# Shaping a nanobody against an EthD family reductase

A methionine, with its long, flexible, sulfur-containing side chain, sits on a helix of our target, an EthD family reductase from a Planctomycetota bacterium. Nearby lie a phenylalanine, several prolines and a beta strand. The binder facing this patch is a nanobody of 120 residues.

The target, which may be one domain of the full protein: MFRLTAVYPAADGAKFDWDYYTTKHFDLVREACGPHGLVAAGAVQCVPGPDGSSPPYVAVANIDFESAEKFAAAFPVAAPILMGDIPNFTTIQPIITVGPVHS

The starting nanobody: QVQLVETGGGLVQAGGSLRLSCAASGNIDDYEFVGWFRQAPGKQRELVAAIGKSGKINYADSVKGRFTISRDNTKGSVYLQMNSLKPEDTAVYYCAALARLSEYEFQFYWGRGTQVTVSS

Predicted starting complex, target first:
């Protein structure tokens, strides 16, 4: 399994539209990546810690592919569409990392 | 450390043409893609055209046959030739790039945008 992780760092005054993100953006994820061995796509809505402290991230998304080869096929097609959609739900610039999944 | 600067926007009559230019800092061969996006007032930002590292090109259906994306690797520039312009093409046009920072890390960059206005 090969994973793309998008991390949205918390920032004062940053906008994040969860309704758009969990519906329209993830619909685009499934449409663009589905033909290329998409296994799972989802996001964690980060909540305050047990002490009430603000989380360092607003959201963490994981997009899983069957293999690195499937990811490599999907990325050139999907990336312009999905990353271009980011301004439609957030002002936050995500950090994007990829790698094999170990368990 | 990537900076994108758009030029070439303006006012044009329907049926006319414009050529947008995007100057990209850094090595353009490090980009997974470079492209053009647009946002009309009250609308969602949308992909217009993108050209990938391999030379693969993606166009929005609404611009196919009218718009042409190209790049000049020696100048580090990306162009959008817009022909047969319609009032519906009125928007702010943004240059954008996805840079590969390492084998496993990527960063997305936006330009400041250039206004294109197509009058009827």
């Amino acid at each position: 399994m090969f994973r793309l992780t998008a991390v949205y760092p918390a920032a004062d005054g940053a906008k994040f539209d969860w309704d758009y993100y969990t519906t329209k953006h993830f619909d685009l994820v499934r449409e663009a990546c589905g033909p290329h061995g998409l296994v799972a796509a989802g996001a964690v809505q980060c909540v305050p810690g047990p002490d009430g402290s603000s989380p360092p991230y607003v959201a963490v998304a994981n997009i899983d592919f069957e293999s690195a080869e499937k990811f490599a096929a999907a990325f050139p097609v999907a990336a312009p569409i999905l990353m271009g959609d980011i301004p439609n739900f957030t002002t936050i610039q995500p950090i994007i990392t990829v790698g094999p999944v170990h368990s | 450390q990537v900076q994108l600067v758009e030029t070439g926007g303006g006012l044009v009559q329907a049926g006319g043409s414009l050529r947008l230019s995007c100057a990209a800092s850094g090595n353009i061969d490090d980009y997974e893609f470079v492209g053009w996006f647009r946002q009309a007032p009250g609308k969602q930002r949308e992909l217009v055209a993108a050209i990938g590292k391999s030379g693969k090109i993606n166009y929005a259906d609404s611009v196919k046959g009218r718009f042409t994306i190209s790049r000049d690797n020696t100048k580090g520039s990306v162009y959008l030739q817009m022909n047969s312009l319609k009032p519906e093409d009125t928007a702010v046009y943004y240059c954008a790039a996805l840079a590969r920072l390492s084998e496993y890390e990527f960063q997305f960059y936006w330009g400041r945008g250039t206004q294109v206005t197509v009058s009827s």

Numbering runs sequentially along each chain and follows no antibody scheme. The structures here are predictions, and every verdict on binding is computed from their interfaces rather than measured.

The methionine is the target's Met83. Its helical surroundings meet the nanobody's framework and its binding loops, the CDRs, while CDR3 also runs along the target's strand at Ile96 and Val98. Each candidate is built on the best design so far, called the working design, and compared with it. Mutations are always in the nanobody, and they carry forward only when the candidate comes out ahead.

## Tyrosine 104 to glycine and phenylalanine 108 to proline

What happens when CDR3 gives up these aromatic side chains together? The candidate is a far better predicted binder and becomes the working design.

Gly104 gives up tyrosine's packing on the target's Val98 but keeps the hydrogen bond between their backbones. Phe108 lay against the target's Met83 and Gly84, with a backbone hydrogen bond to Gln93; Pro108 instead nestles against Met83, Pro94 and Ile96. Proline's compact, rigid ring may suit this junction of helix and strand, though this candidate alone cannot divide the credit.

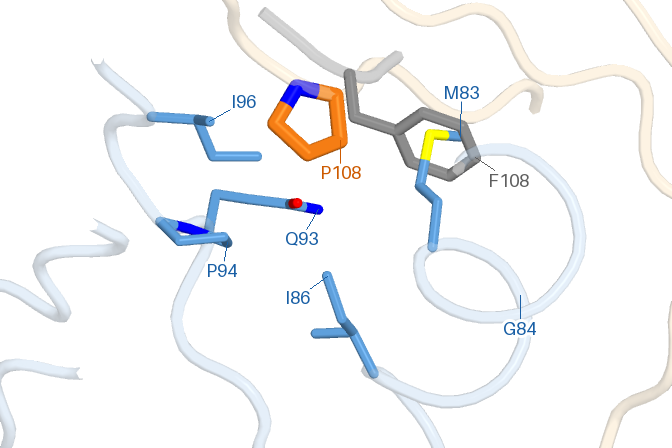
Phenylalanine 108 to proline near the target's Met83, Pro94 and Ile96, with the old side chain in gray, the new one in orange and target residues in blue. These views use one predicted model apiece and draw its polar contacts as dashes; some don't hold up in repeat predictions, and the text doesn't count them.

## Asparagine 58 to glutamine

Does a longer amide matter in CDR2? Predicted binding stays about the same. Asn58 hydrogen-bonds to the backbone of the target's Pro76, and glutamine reaches the backbone of Val77 instead. One bond replaces a similar one, which looks like an even trade.

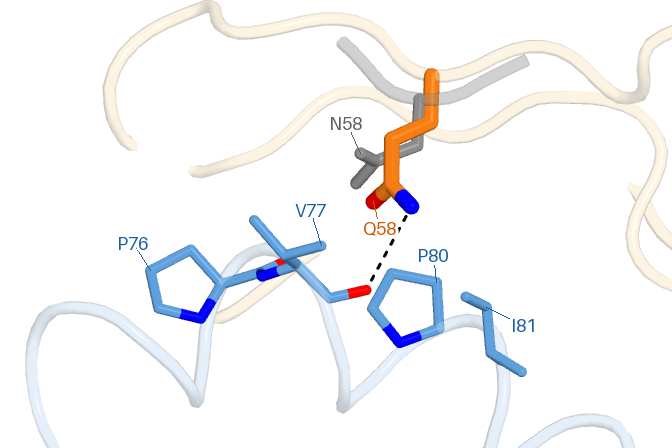
Asparagine 58 to glutamine beside the target's Pro76 and Val77.

## Phenylalanine 33 to methionine and tyrosine 109 to phenylalanine

How do these mutations in CDR1 and CDR3 fare as a pair? They make no real difference in silico.

Phe33 covers the target's Ala79, Pro80 and Met83. Methionine keeps Pro80 and Met83, and the nanobody's Phe37 now reaches Met83 too, so the helix retains a hydrophobic cover. Position 109 is peripheral either way: tyrosine grazes the target's Met83, and phenylalanine grazes Gln93.

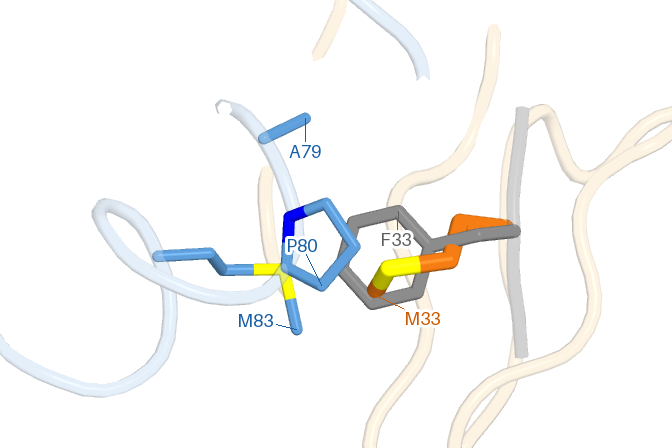
Phenylalanine 33 to methionine with the target's Ala79, Pro80 and Met83.

## Lysine 56 to glycine

What follows from removing this charged CDR2 side chain? The predicted binding is essentially unchanged. Lys56 only brushes the target's Pro76 and Val77, and glycine makes no lasting contact, so there seems to be little to lose. The nanobody's Phe37 again picks up Met83, without evident benefit.

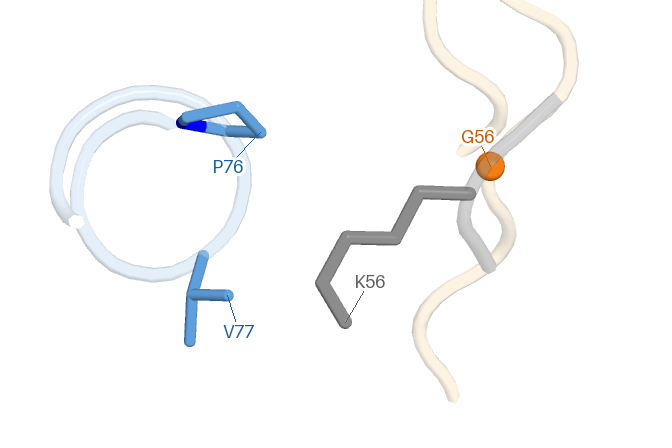
Lysine 56 to glycine near the target's Pro76 and Val77.

## Phenylalanine 33 to leucine

How does leucine compare with the aromatic ring in CDR1? The two come out level in silico.

Leu33 covers the same target residues, Ala79, Pro80 and Met83, suggesting that hydrophobic bulk matters here more than aromaticity. Elsewhere the nanobody's Phe37 meets Met83, while its Gln107 and the backbone of Pro108 engage Gln93, yet these additions bring no predicted gain.

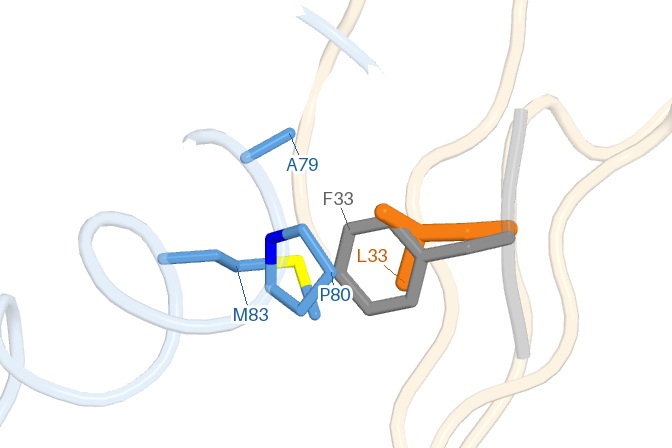
Leucine in place of phenylalanine 33, with the target's Ala79, Pro80 and Met83.

## Leucine 98 to serine

What does a small polar residue do at this CDR3 position? It is predicted to weaken binding severely.

The nanobody's Leu98 spans the target's Phe75 and Met83, whereas serine reaches only Met83. In the framework, Leu47 also loses the target's Pro80 and Trp110 loses Met83. New contacts from the nanobody's Gln107 to the target's Gln93, Pro94 and Ile95 do not compensate. Leucine probably fills a greasy space that serine is too short and polar to occupy.

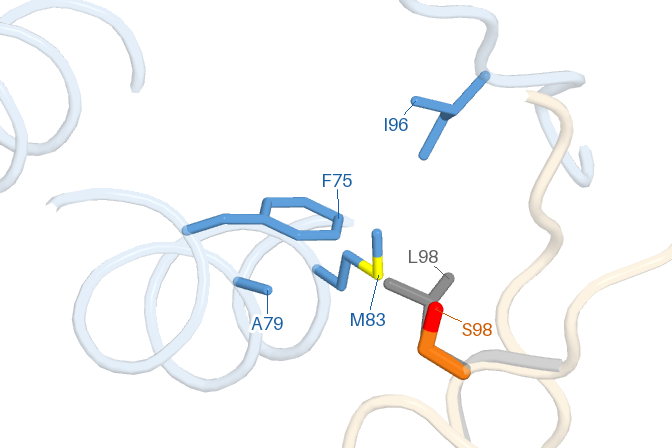
Leucine 98 to serine beside the target's Phe75 and Met83.

## Alanine 50 to threonine and proline 108 to phenylalanine

What comes of enlarging a CDR2 residue while restoring the original ring in CDR3? The candidate is a much poorer predicted binder.

Ala50 rests against the target's Pro80, which threonine hardly reaches despite its greater size. Phe108 keeps Met83 but lacks proline's contacts with Pro94 and Ile96. The nanobody's Phe37 and Trp110 also lose Pro80 and Met83, respectively. The fit against the helix seems disturbed, and either mutation could be responsible.

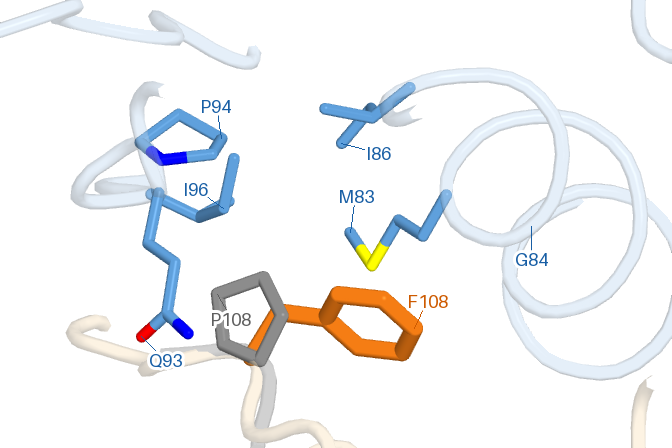
Proline 108 to phenylalanine among the target's Met83, Pro94 and Ile96.

## Phenylalanine 33 to proline

How does CDR1 respond to proline at this position? The result is a large predicted loss.

Pro33 touches the target's Phe75, Ala79 and Pro80 but gives up Met83. A few contacts appear elsewhere, while the nanobody's Glu32 loses Phe75, Leu98 loses Met83, and Gly104 loses its backbone bond to the target's Val98. Methionine and leucine both reach Met83 and leave the backbone unconstrained, so proline's short reach or its rigidity may be the problem.

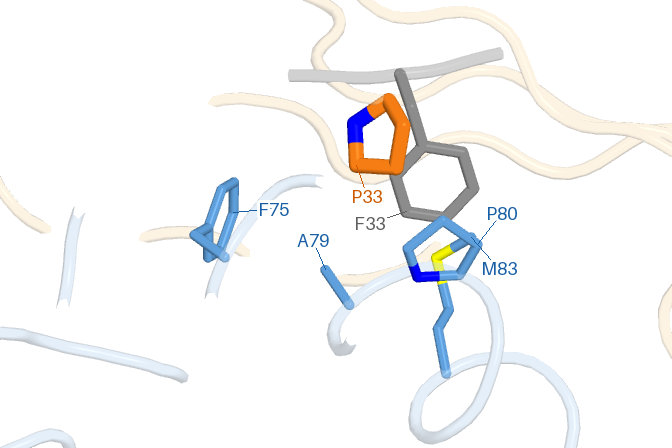
Phenylalanine 33 to proline with the target's Phe75, Ala79, Pro80 and Met83.

## Phenylalanine 106 to threonine

What if this CDR3 ring becomes a short, branched side chain? The candidate underperforms in silico.

Phe106 packs against the target's Phe75, Ile96 and Val98 and forms a backbone hydrogen bond with Ile96. Threonine keeps only the bond, and the nanobody's Gly104 loses its own bond to Val98. Although neighboring Gln107 gains contacts with the target's Gln93 and Ile95, strand pairing seems to need hydrophobic support from position 106.

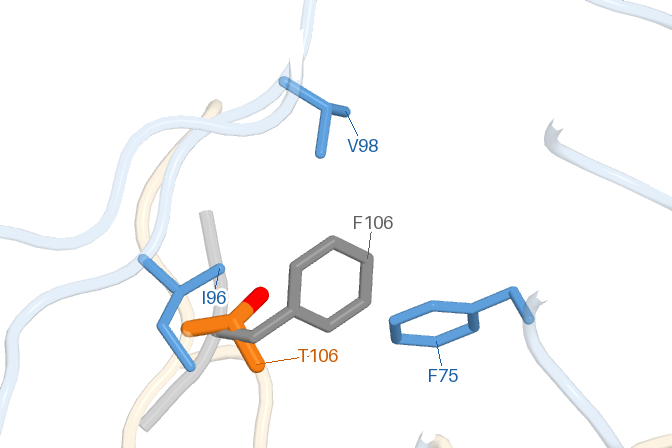
Phenylalanine 106 to threonine facing the target's Phe75, Ile96 and Val98.

## Glycine 104 to valine

Does adding a small side chain here change anything? Predicted binding holds steady. Valine keeps the backbone hydrogen bond with the target's Val98 and adds packing against it. The extra contact earns nothing evident, suggesting that this position contributes mainly through its backbone.

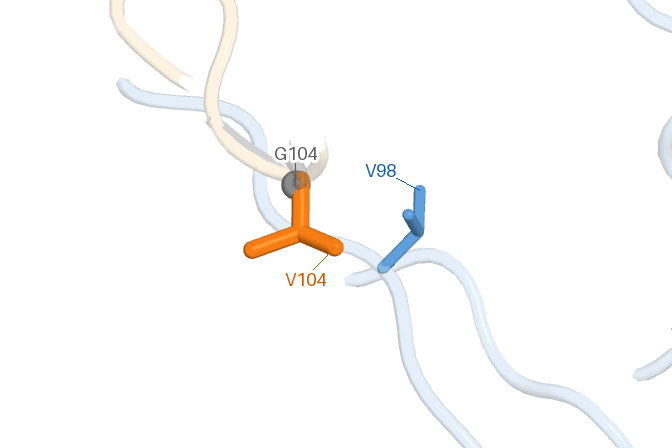
Glycine 104 to valine next to the target's Val98.

## Glutamate 105 to valine

What is the effect of trading a CDR3 charge for a small hydrophobic group? The mutation is predicted to strengthen binding, and Val105 joins the working design.

Glutamate lay against the target's Ile95 and Thr97, while valine touches only Thr97. The nanobody's Phe37 gains Met83, but that also happens in candidates with no predicted gain, so the contacts do not explain the result. Valine branches close to the backbone and favors an extended strand, which may steady CDR3. Removing the charge could also help.

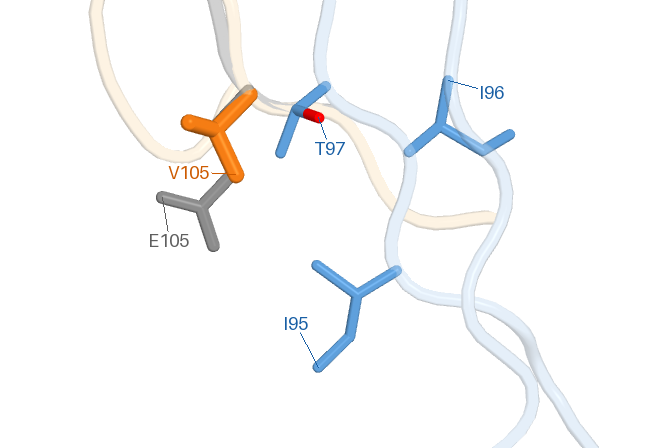
Glutamate 105 to valine alongside the target's Ile95, Ile96 and Thr97.

## Phenylalanine 106 to tyrosine

Does a hydroxyl on this ring make a difference? In silico, the candidate ties with the working design. Tyrosine preserves the packing on the target's Phe75, Ile96 and Val98, along with the backbone bond to Ile96. The ring appears to do the work that threonine cannot, with the hydroxyl simply tolerated.

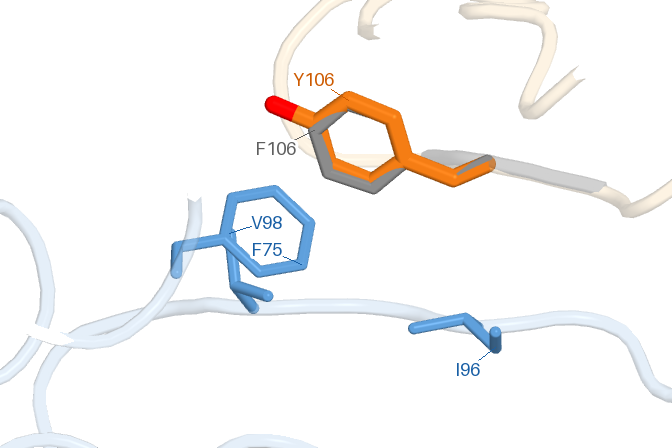
Phenylalanine 106 to tyrosine with the target's Phe75, Ile96 and Val98.

## Proline 108 to phenylalanine

What does this reversal do on its own? It produces a far poorer predicted binder.

In the current working design, Pro108 touches the target's Met83 and Pro94; phenylalanine retains only Met83. The nanobody's Phe37 and Trp110 both lose Met83, and Glu32 loses Phe75. With the mutation isolated, proline clearly matters to the prediction, probably by letting CDR3 and the framework settle around Met83 together. It likely accounts for much of the first candidate's gain as well.

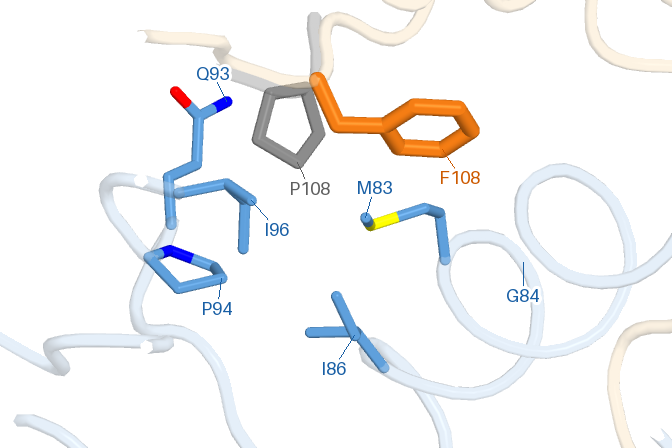
Phenylalanine replacing proline 108 near the target's Met83 and Pro94.

## Leucine 98 to lysine and valine 105 to leucine

How does CDR3 take a new charge together with a larger hydrophobic residue? The candidate underperforms by a wide margin in silico.

The nanobody's Leu98 had packed against the target's Phe75 and Met83, and Val105 against Thr97. The new complex is too uncertain for its contacts to be read. A charge in that hydrophobic space is a plausible cause, consistent with the serine result, but Leu105 cannot be ruled out.

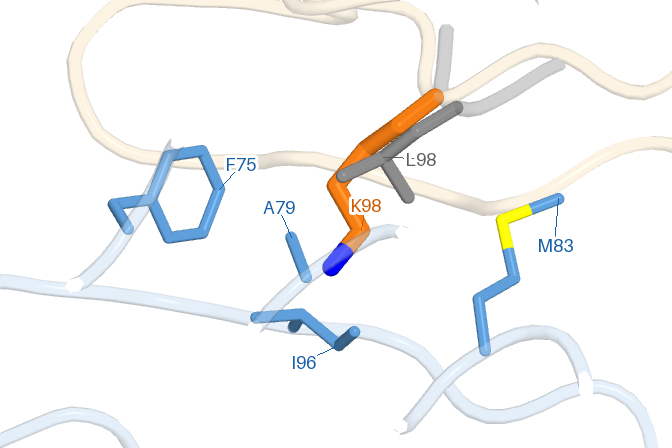
Leucine 98 to lysine, shown with the target's Phe75 and Met83.

## Glycine 104 to leucine

What happens with a side chain one carbon larger than valine? This mutation is predicted to weaken binding. Like valine, leucine keeps the backbone bond to the target's Val98 and packs against it, so the contacts offer no explanation. The longer side chain may fit this stretch of CDR3 less comfortably.

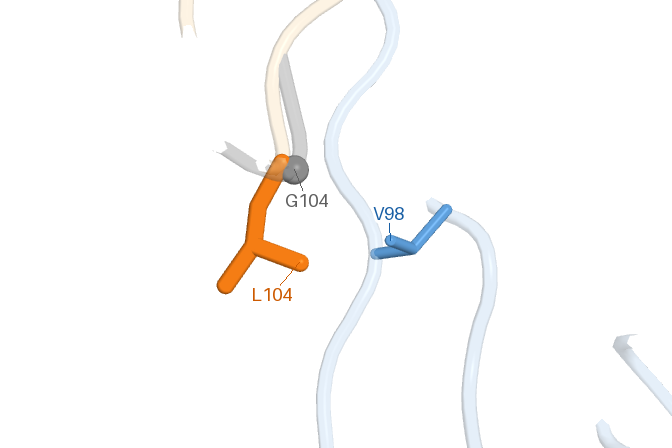
Glycine 104 to leucine beside the target's Val98.

## Phenylalanine 106 to leucine and proline 108 to phenylalanine

What if CDR3 carries its phenylalanine two positions later? The pair brings a steep predicted loss.

Leu106 keeps the target's Phe75 and Ile96, backbone bond included, but misses Val98. Phe108 keeps Met83 and loses Pro94. The nanobody's Phe37 and Trp110 lose Met83 and Val105 loses Thr97, although Gln107 gains a hydrogen bond to the backbone of Pro94. Since Phe108 alone causes a large predicted loss, leucine's share is unknown.

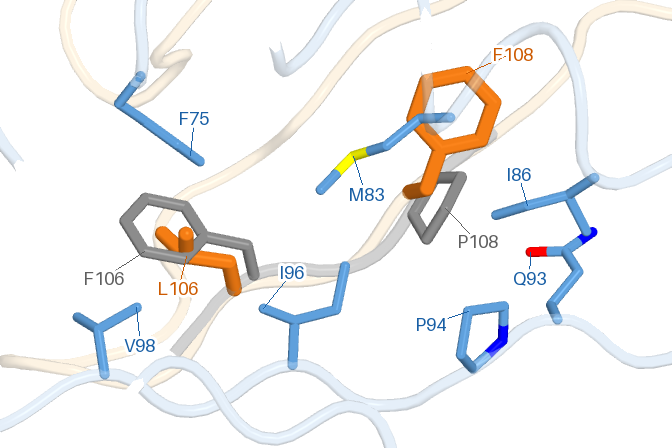
Phenylalanine 106 to leucine and proline 108 to phenylalanine, with the target's Phe75, Met83, Pro94, Ile96 and Val98.

## Asparagine 58 to glutamine and phenylalanine 106 to tyrosine

How do these conservative mutations behave in combination? Predicted binding is much as before, as it is with each separately.

Gln58 shifts its hydrogen bond from the backbone of the target's Pro76 to that of Val77, and also packs against Val77 and Pro80. Tyr106 reproduces phenylalanine's contacts, while the nanobody's Phe37 loses Met83. These small changes apparently balance out or matter little.

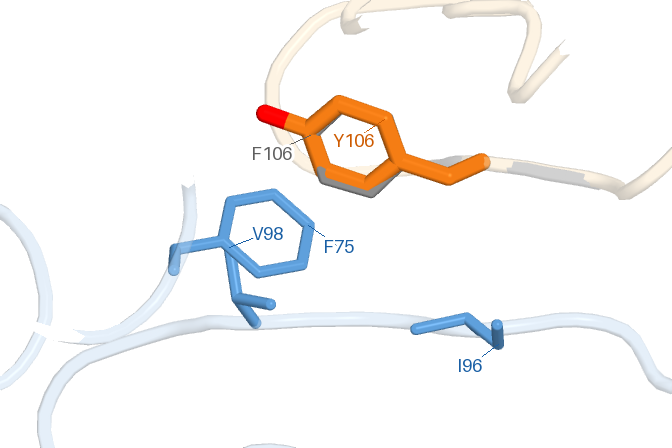
Tyrosine replacing phenylalanine 106 near the target's Phe75, Ile96 and Val98.

## Valine 105 to threonine and phenylalanine 106 to tyrosine

What do hydroxyls at adjacent CDR3 positions do? The candidate is on a par with the working design in silico.

Thr105 touches the target's Thr97 just as valine does, and Tyr106 maintains the ring's packing and its backbone bond to Ile96. Threonine shares valine's branched shape and lack of charge, so those features may count for more than strict hydrophobicity.

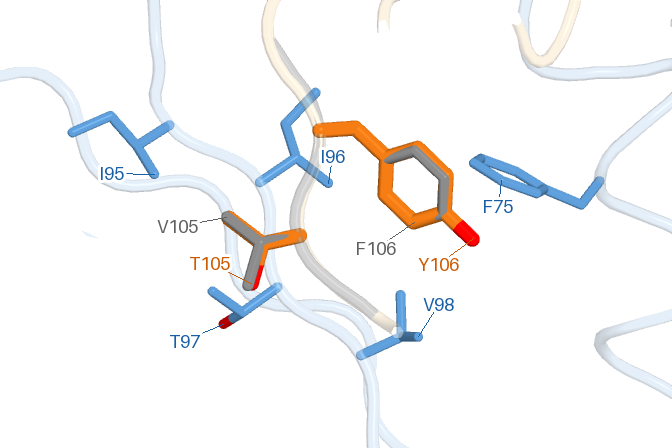
Valine 105 to threonine and phenylalanine 106 to tyrosine, with the target's Phe75, Ile96, Thr97 and Val98.

## What this target wants from a binder

The best design carries tyrosine 104 to glycine, glutamate 105 to valine and phenylalanine 108 to proline. It is a far better predicted binder than the starting nanobody, and its interface is modelled with confidence.

Its sequence: QVQLVETGGGLVQAGGSLRLSCAASGNIDDYEFVGWFRQAPGKQRELVAAIGKSGKINYADSVKGRFTISRDNTKGSVYLQMNSLKPEDTAVYYCAALARLSEGVFQPYWGRGTQVTVSS

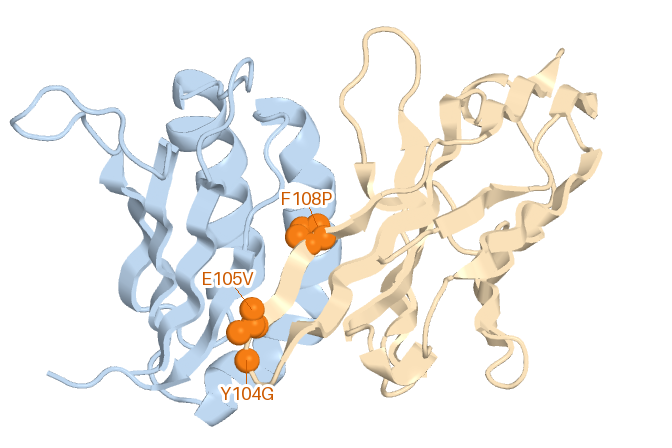
The whole final complex, with the target in pale blue, the nanobody in pale orange and side chains that differ from the start as orange spheres.

The predictions favor hydrophobic cover over the target's Phe75, Pro80 and Met83. On the nanobody, that means leucine at 98 and a sizable nonpolar residue at 33, whether phenylalanine, leucine or methionine. Framework residues Phe37, Leu47 and Trp110 extend the cover, while Gln44 and Arg45 meet the target's Asn88, though none of these is tested by mutation.

Along the target's strand, the predictions favor a CDR3 that pairs its backbone with Ile96 and Val98. It does best with glycine or valine at 104, an uncharged, branched valine or threonine at 105, an aromatic ring at 106 and proline at 108. Positions 56, 58 and 109 appear indifferent to the changes tried.

The predictions argue against proline at 33, polar residues at 98, leucine at 104, glutamate at 105, threonine at 106 and phenylalanine at 108. Extra contacts at the margins repeatedly bring no predicted gain, whereas large predicted losses tend to accompany a loosened fit around the target's Met83.